Q: The target is a Streptomyces antitoxin of the YwqK family: MKTRIEEDDCDFGDDMLVYHNGEPLTGEVVTRDAEGRMISLVHYVGGITSGPQTHWYADGSKKTEGTVMRGEAVGEWRSWHANGQLSEYTLFSQHGEYMRRQRWDKDGNLTVDKSYTA

The starting binder is this antibody Fv: VH: QVQLVQSGAEVRKPGASVTVSCKTSGYTFEDYDLVWVRQAPGQGLEWMGVISLGFHIPYFAQKFKGRVTLTRDTSTSTVFMELSSLRSDDTAIYYCARVSEEPVSGFDYETFDFWGQGTLVTVSS VL: DIVMTQSPLSLPVTPGEAASISCRSSQSLVNKLGDNELDWYLQKPGQSPQLLIYLVSKRLTGVPHRFSGSGSGTEFTLKISRVEAEDVGVYYCMQNHLLPTFGQGTKVEIK

Predicted complex (target, then binder):
């Protein structure tokens, strides 16, 4: 069972690792705004981001979500405008390389569509 | 009116880290991505990475992964680029640039329309 | 990565003469819409780069009409019809078809 840890209880070391109670952190880290609302949930393994990430607007709607493997963005990533419209889709390879990027404006019109594969 | 103002020149020894800031004004900070480009003496321009509005995680050219961190502070409209484990071949002028989207036949084309003044980072023993 | 090769690397000109700079890419820059994703930047002495032309031939607002771009596929040209003293600097082509890469630069100077 992984414990949910507040970001304020974490130590961000000079060695680029995140620590909790003197140990490299494995678990979920919650970030809150000034009003205590959860705006980020980030998974760590051995002090490095690894696993799902979710970020929210203050009203609880999703802002960004995706997966990290050993500090590298992988797979499908999505972001939304504050009005709930999908704003960005990016597909990363297993090695963190762009495969596809798409963007939409607040009205849902596709404005960027770029493929990095043949 | 659009301005990107970078922090001053830095001198470091090999193995150290450096942070270069890029403060923006004259537009809505969150509406535009920022890229980082460097220029070593006697060499051309080299794209390093981008911090995008749609992600909290920036993207880096493979060469710089593991050594570069891009962060932002929305309250001051500032982006920070940290380069660690410095080597002598990291000596360069480092630029930030704004990514603009120009309409083209129903899609937008991304350009680098405004650039910071550049920050010289010198790495020497 | 797409390799961008410029020629010449140094181009001394007499004021009022035309200048022509070539840029070649290691693969086609044509996107699915038929646009060639090639841009031109000028870096004046002691300054940061500035965008001149995007998508081969589209001049950024404020860029003088003496600058013109052409080309398609893998071969592109920037022309300056009558070089002025203020045009001195290093010209870079850049592809934005994949992750951006720049040519080596062409230094234009008054002889």
């Amino acid at each position: 069972m992984k414990t949910r840890i507040e970001e304020d209880d974490c130590d961000f070391g000079d060695d680029m690792l995140v620590y909790h109670n003197g140990e490299p952190l494995t678990g979920e880290v919650v970030t809150r705004d000034a009003e205590g609302r959860m705006i980020s949930l980030v998974h760590y393994v051995g002090g490095i981001t690894s696993g799902p990430q979710t970020h929210w607007y203050a009203d609880g709607s999703k802002k960004t979500e995706g997966t990290v493997m050993r500090g590298e963005a992988v797979g499908e990533w999505r972001s939304w405008h504050a009005n709930g419209q999908l704003s960005e889709y990016t597909l990363f390879s297993q090695h963190g390389e762009y495969m596809r990027r798409q963007r939409w404006d607040k009205d849902g019109n596709l404005t960027v569509d770029k493929s990095y594969t043949a | 009116q659009v301005q990107l103002v970078q922090s001053g020149a830095e001198v470091r020894k090999p193995g150290a880290s450096v942070t270069v800031s890029c403060k923006t004004s004259g537009y809505t900070f969150e509406d535009y991505d920022l890229v980082w480009v460097r220029q070593a003496p006697g060499q051309g321009l080299e794209w390093m990475g981008v911090i995008s509005l749609g992600f909290h995680i920036p993207y880096f050219a493979q060469k710089f992964k593991g050594r570069v961190t891009l962060t932002r502070d929305t309250s001051t409209s500032t982006v920070f680029m940290e380069l660690s484990s410095l080597r002598s071949d990291d000596t360069a002028i480092y630029y930030c640039a704004r990514v603009s989207e120009e309409p083209v036949s129903g899609f937008d084309y991304e350009t680098f329309d405004f650039w910071g003044q550049g920050t010289l980072v010198t790495v020497s023993s | 990565d797409i390799v961008m090769t410029q020629s010449p690397l140094s181009l001394p000109v007499t004021p009022g003469e035309a200048a022509s700079i070539s840029c070649r890419s290691s693969q086609s820059l044509v996107n699915k819409l038929g646009d060639n994703e090639l841009d031109w930047y000028l870096q004046k002495p002691g300054q940061s780069p500035q965008l001149l032309i995007y998508l081969v031939s589209k001049r950024l607002t404020g860029v003088p009409h003496r600058f013109s771009g052409s080309g398609s596929g893998t071969e592109f040209t920037l022309k300056i019809s009558r070089v002025e003293a203020e045009d001195v600097g290093v010209y870079y082509c850049m592809q934005n078809h994949l992750l951006p890469t720049f040519g080596q630069g062409t230094k234009v100077e008054i002889k």

Where do they meet?

A: Mostly on the target's strands, where aromatic W77, Y98 and Y116 lie among charged E88, R101, R103 and K114. All structures and binding effects here are computed, not measured. Binder residues are marked HC (heavy chain) or LC (light chain), unmarked ones are the target's, and numbering is sequential along each chain.

Q: In round one, does HC S52->R + LC H97->L + LC L98->K enhance binding?

A: Yes, predicted binding is enhanced, and this becomes the reference for subsequent mutations. In CDR-H2, HC R52 forms a salt bridge with E88, which serine only grazes, despite nearby R101 and R103. In CDR-L3, LC K98 keeps leucine's contact with Y116 and adds hydrogen bonds to the S115 and T117 backbones, while LC L97 remains peripheral. The new polar contacts may help, but no mutation is isolated.

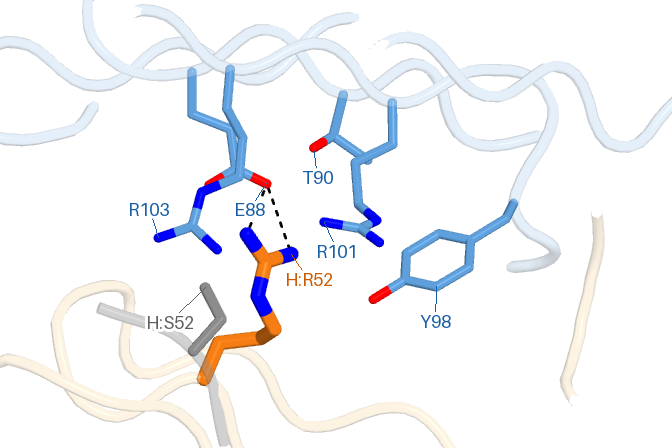
HC S52->R near the target's E88, R101 and R103, with the old side chain gray, the new orange and target residues blue. Throughout, dashed lines are the polar contacts of just the one model drawn; the text counts only contacts that most of the models share.

Q: Characterise the outcome of HC D33->N + HC R52->L.

A: Impaired binding is predicted. HC N33 in CDR-H1 loses aspartate's salt bridge to R103, and HC L52 trades the E88 bridge for contact with Y98. Removing two charge pairs probably outweighs that packing.

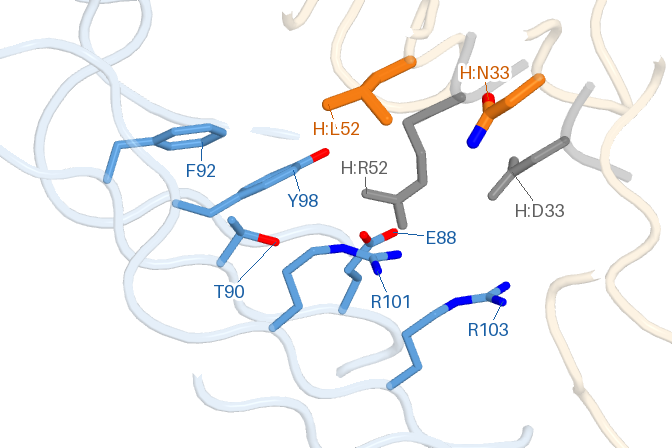
HC D33->N + HC R52->L, with E88, Y98 and R103.

Q: Does HC E110->G + LC L99->Y disrupt association?

A: Yes, modelled association is severely disrupted. In the reference, HC E110 in CDR-H3 pairs with R101 and R103, and LC L99 rests against Y98 and Y116. The variant cannot be placed reliably, so lost charge and crowding by tyrosine are only possible explanations.

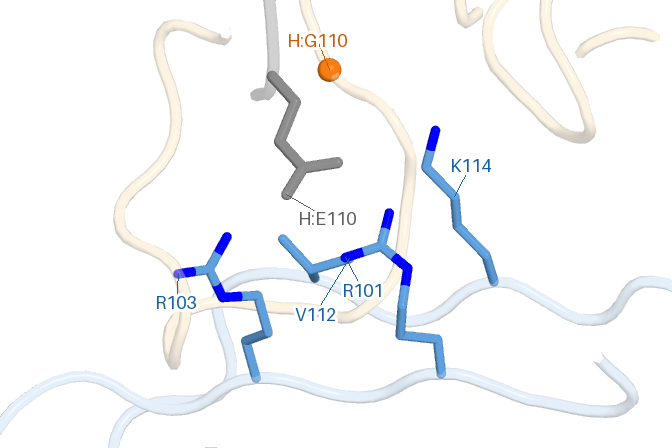
HC E110->G laid onto the reference pose, near R101 and R103.

Q: How would LC K32->I + LC E37->I change the interaction?

A: It would be expected to weaken it greatly. Neither CDR-L1 isoleucine holds a contact. Losing the salt bridge from LC E37 to K114 may cost more than is gained by removing the positive LC K32 from beside R100.

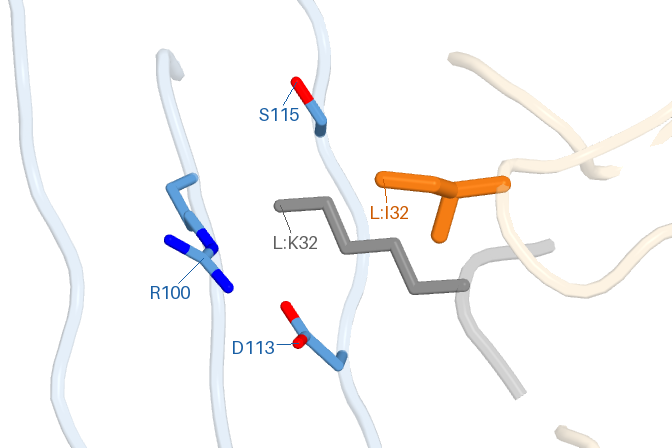
LC K32->I, with R100, D113 and S115.

Q: Is binding enhanced by HC F55->A + LC L99->F?

A: No, predicted binding is diminished. HC F55 in CDR-H2 lies against W77 and E88, whereas alanine scarcely reaches the target. LC F99 keeps leucine's partners, Y98 and Y116. Lost packing is a plausible cause, though either mutation could contribute.

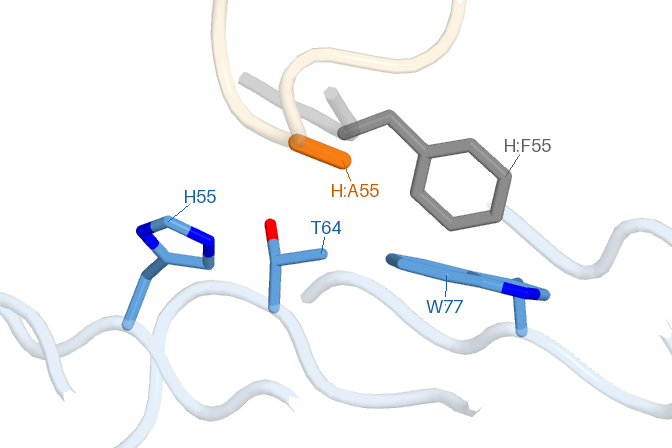
HC F55->A near H55, T64 and W77, with the old binder laid onto the new pose.

Q: What is the outcome of HC I57->V + HC Y59->T?

A: Modelled binding is impaired. In CDR-H2, valine retains A73 and W77 and adds F92. Threonine still touches Y98 but loses tyrosine's contact with E97 and its hydrogen bond to the Y98 backbone, suggesting that reach matters here.

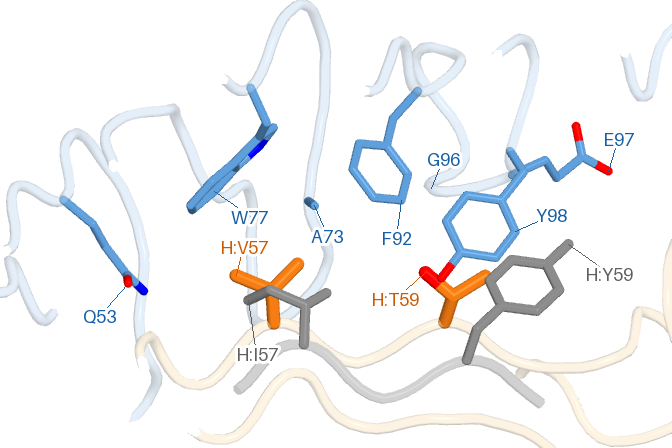
HC I57->V + HC Y59->T, with W77, F92, E97 and Y98.

Q: Does HC E101->D + LC K32->L disrupt association?

A: No, predicted association is essentially unaffected. The shorter HC D101 in CDR-H3 loses the R103 salt bridge, while LC L32 removes a like charge near R100 and settles against D113. The effects may cancel.

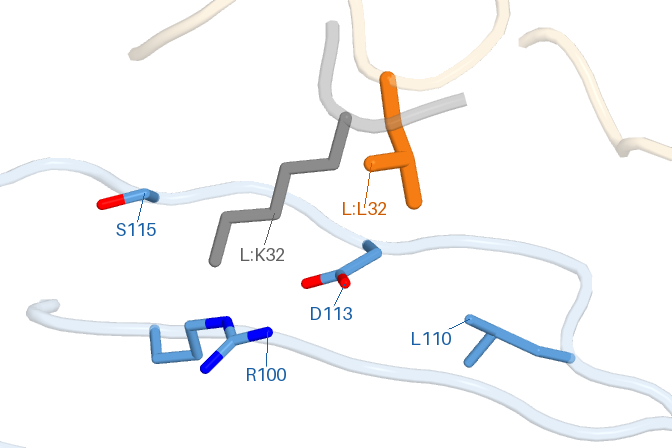
LC K32->L, with R100 and D113.

Q: How would HC R52->L + HC F55->L change the interaction?

A: It is predicted to weaken it greatly. HC L52 cannot pair with E88 and only brushes the target. HC L55 keeps contact with E88 but loses W77. Giving up a charge pair and aromatic packing together probably explains the drop.

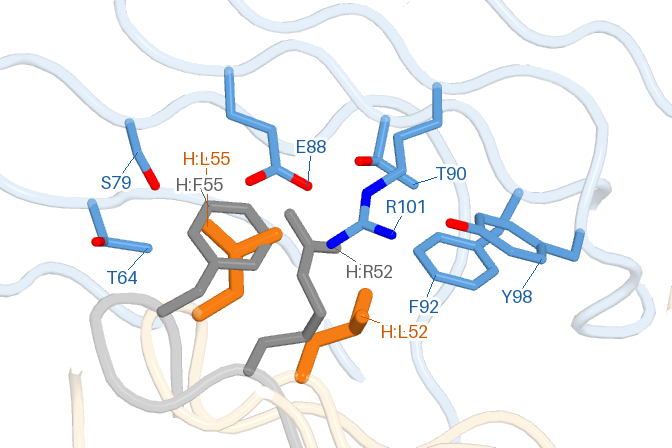
HC R52->L + HC F55->L, with E88, F92, Y98 and R101.

Q: Does HC P58->T + LC L33->F enhance binding?

A: Yes, computed binding is enhanced, making this the reference. Neither proline nor threonine at HC 58 holds a contact, and LC F33 only skims D113, where leucine has no partner. The benefit may be indirect: HC I57 gains F92 and LC K32 packs against D113, although HC D33 loses its R103 bridge. The contacts give no clear explanation.

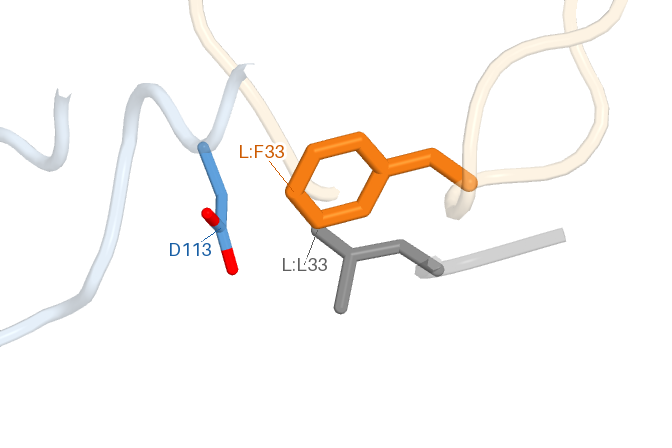
LC L33->F beside D113.

Q: Characterise the outcome of HC R52->H + HC H56->E + LC K32->S.

A: Impaired binding is expected. HC H52 keeps a hydrogen bond to Y98 but loses the E88 salt bridge. LC S32 swaps a salt bridge and packing with D113 for a hydrogen bond to its backbone. HC E56 in CDR-H2 still touches H55. The lost charge pairs may be responsible.

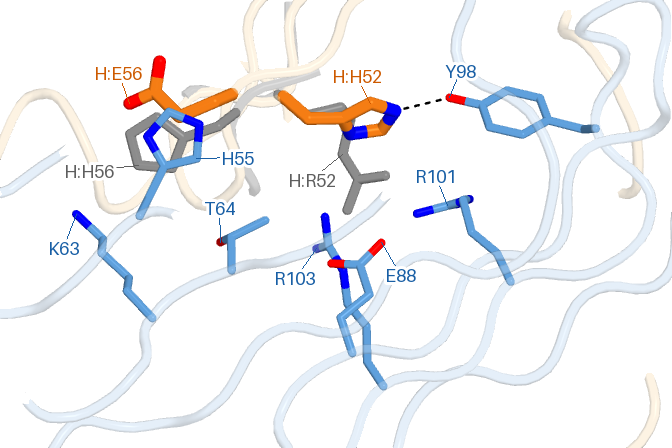
HC R52->H + HC H56->E, with H55, E88 and Y98.

Q: Does HC R52->E + HC F107->P disrupt association?

A: No, modelled association is about the same. HC E52 sits near the like-charged E88, but keeps the Y98 hydrogen bond and pairs with R103. This mixed patch apparently offers a partner to either charge. Proline in CDR-H3 gives up only a faint contact with T111.

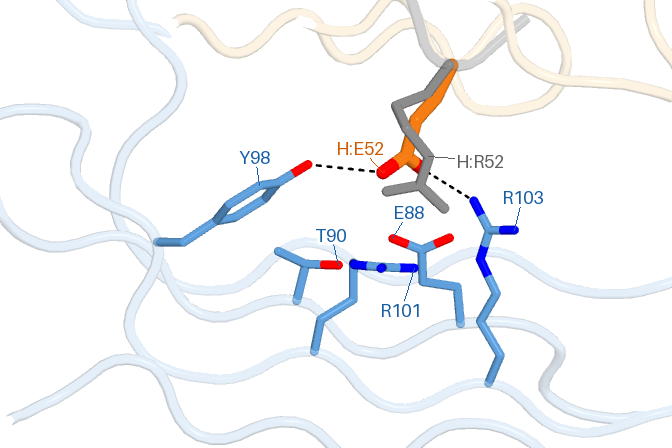
HC R52->E, with E88, Y98 and R103.

Q: How would HC H56->I + LC N96->S change the interaction?

A: It would weaken it, by prediction. Isoleucine preserves the H55 contact. In CDR-L3, serine keeps the backbone hydrogen bond with K114 but loses the one from asparagine's side chain, perhaps because it is too short. Elsewhere, HC E110 loses its R103 bridge.

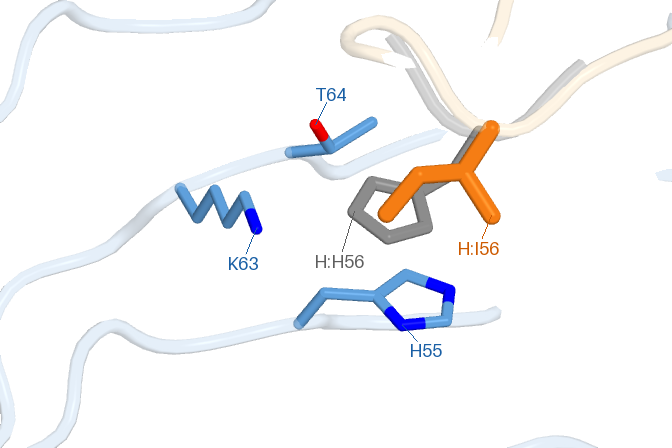
HC H56->I, with H55, K63 and T64.

Q: Is binding enhanced by HC F55->L + HC E101->Y?

A: Yes, predicted binding is enhanced, and this is the new reference. HC Y101 replaces the R103 salt bridge with packing against R103 and V112 and a hydrogen bond to R101. HC L55 keeps E88 but gives up W77, S79 and T90. Tyrosine's ring and hydroxyl plausibly suit the arginines, though the two mutations' effects cannot be separated.

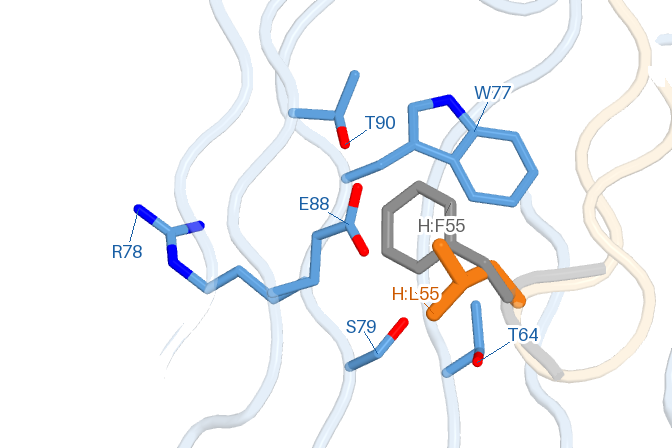
HC F55->L, with W77, S79, E88 and T90.

Q: What outcome follows HC R52->A + LC L97->Y?

A: Computed binding is greatly impaired. In this reference, HC R52 hydrogen-bonds to Y98 and lies along R101; alanine does neither, and HC Y101 also loses its bond to R101. LC 97 is marginal with either side chain, so the truncation seems the likelier cause.

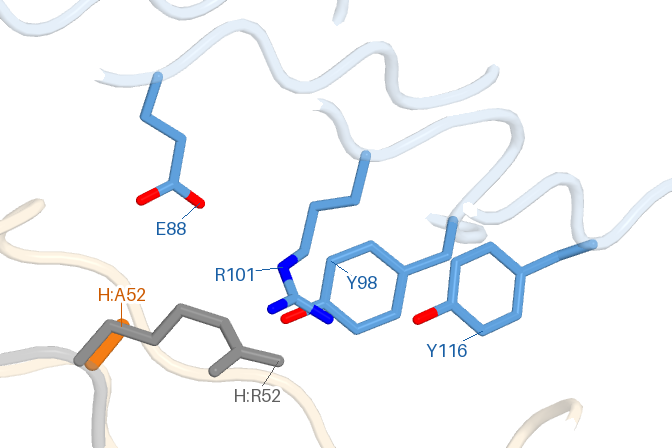
HC R52->A, with E88, Y98 and R101.

Q: Does HC Y101->F + LC L99->F disrupt association?

A: Yes, weaker association is predicted. Lacking the hydroxyl, HC F101 loses the R101 hydrogen bond; it also loses V112 while retaining R103. LC F99 still meets Y98 and Y116, but it features in an earlier losing round too, so the hydroxyl may not be the whole explanation.

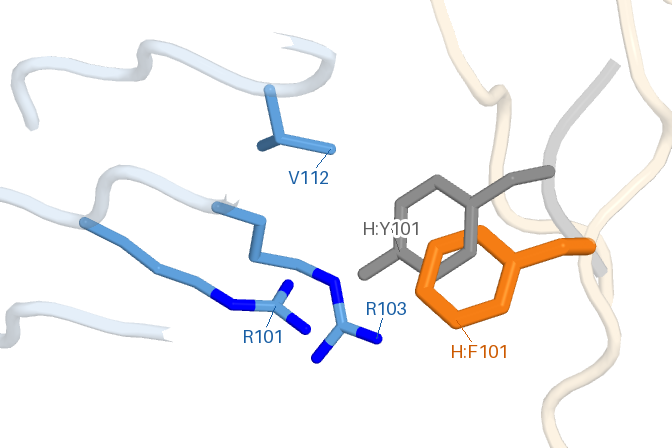
HC Y101->F, with R101, R103 and V112.

Q: How would HC G54->D + HC H56->N change the interaction?

A: It would be expected to weaken it sharply. HC G54 grazes K63 and T64, and HC H56 rests on H55, but neither replacement holds a contact. HC E30 also loses its K63 salt bridge, and HC L55 loses E88. Perhaps this stretch of CDR-H2 needs glycine's flexibility or histidine's ring to sit properly.

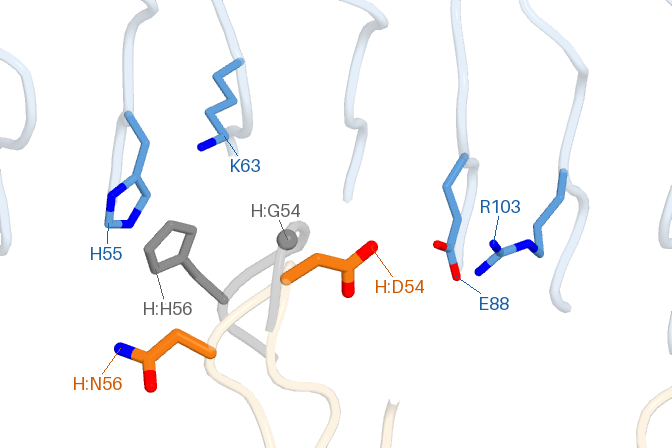
HC G54->D + HC H56->N, with H55, K63 and E88.

Q: Which design comes out best overall?

A: The reference from round thirteen, predicted to bind far better than the start. It carries HC S52->R + HC F55->L + HC P58->T + HC E101->Y + LC L33->F + LC H97->L + LC L98->K.

Its sequence is: VH: QVQLVQSGAEVRKPGASVTVSCKTSGYTFEDYDLVWVRQAPGQGLEWMGVIRLGLHITYFAQKFKGRVTLTRDTSTSTVFMELSSLRSDDTAIYYCARVSYEPVSGFDYETFDFWGQGTLVTVSS VL: DIVMTQSPLSLPVTPGEAASISCRSSQSLVNKFGDNELDWYLQKPGQSPQLLIYLVSKRLTGVPHRFSGSGSGTEFTLKISRVEAEDVGVYYCMQNLKLPTFGQGTKVEIK

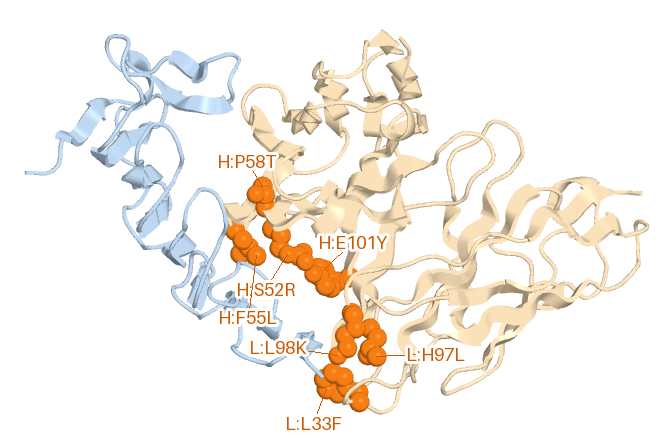
The final complex, with the target pale blue, the binder pale orange and side chains that differ from the start as orange spheres.

Q: What does this target want from a binder?

A: The predictions favor long charged or hydrogen-bonding side chains around E88, Y98, R101 and R103: arginine at HC 52, where glutamate also appears tolerated, tyrosine at HC 101 and glutamate at HC 110. Along K114 to T117, they favor a salt bridge from LC E37 and hydrogen bonds from LC N96 and LC K98. HC I57, HC Y59 and LC L99 cover the aromatic surface, while HC H56 and a sizeable hydrophobic residue at HC 55 add packing next to HC G54.

Because the mutations come in groups, single-position lessons are inferences. Still, the predictions argue against alanine, leucine or histidine at HC 52, aromatic rings at LC 99, small residues at HC 55 or HC 59, replacing HC G54 and HC H56 together, and removing the acids at HC 110 or LC 37.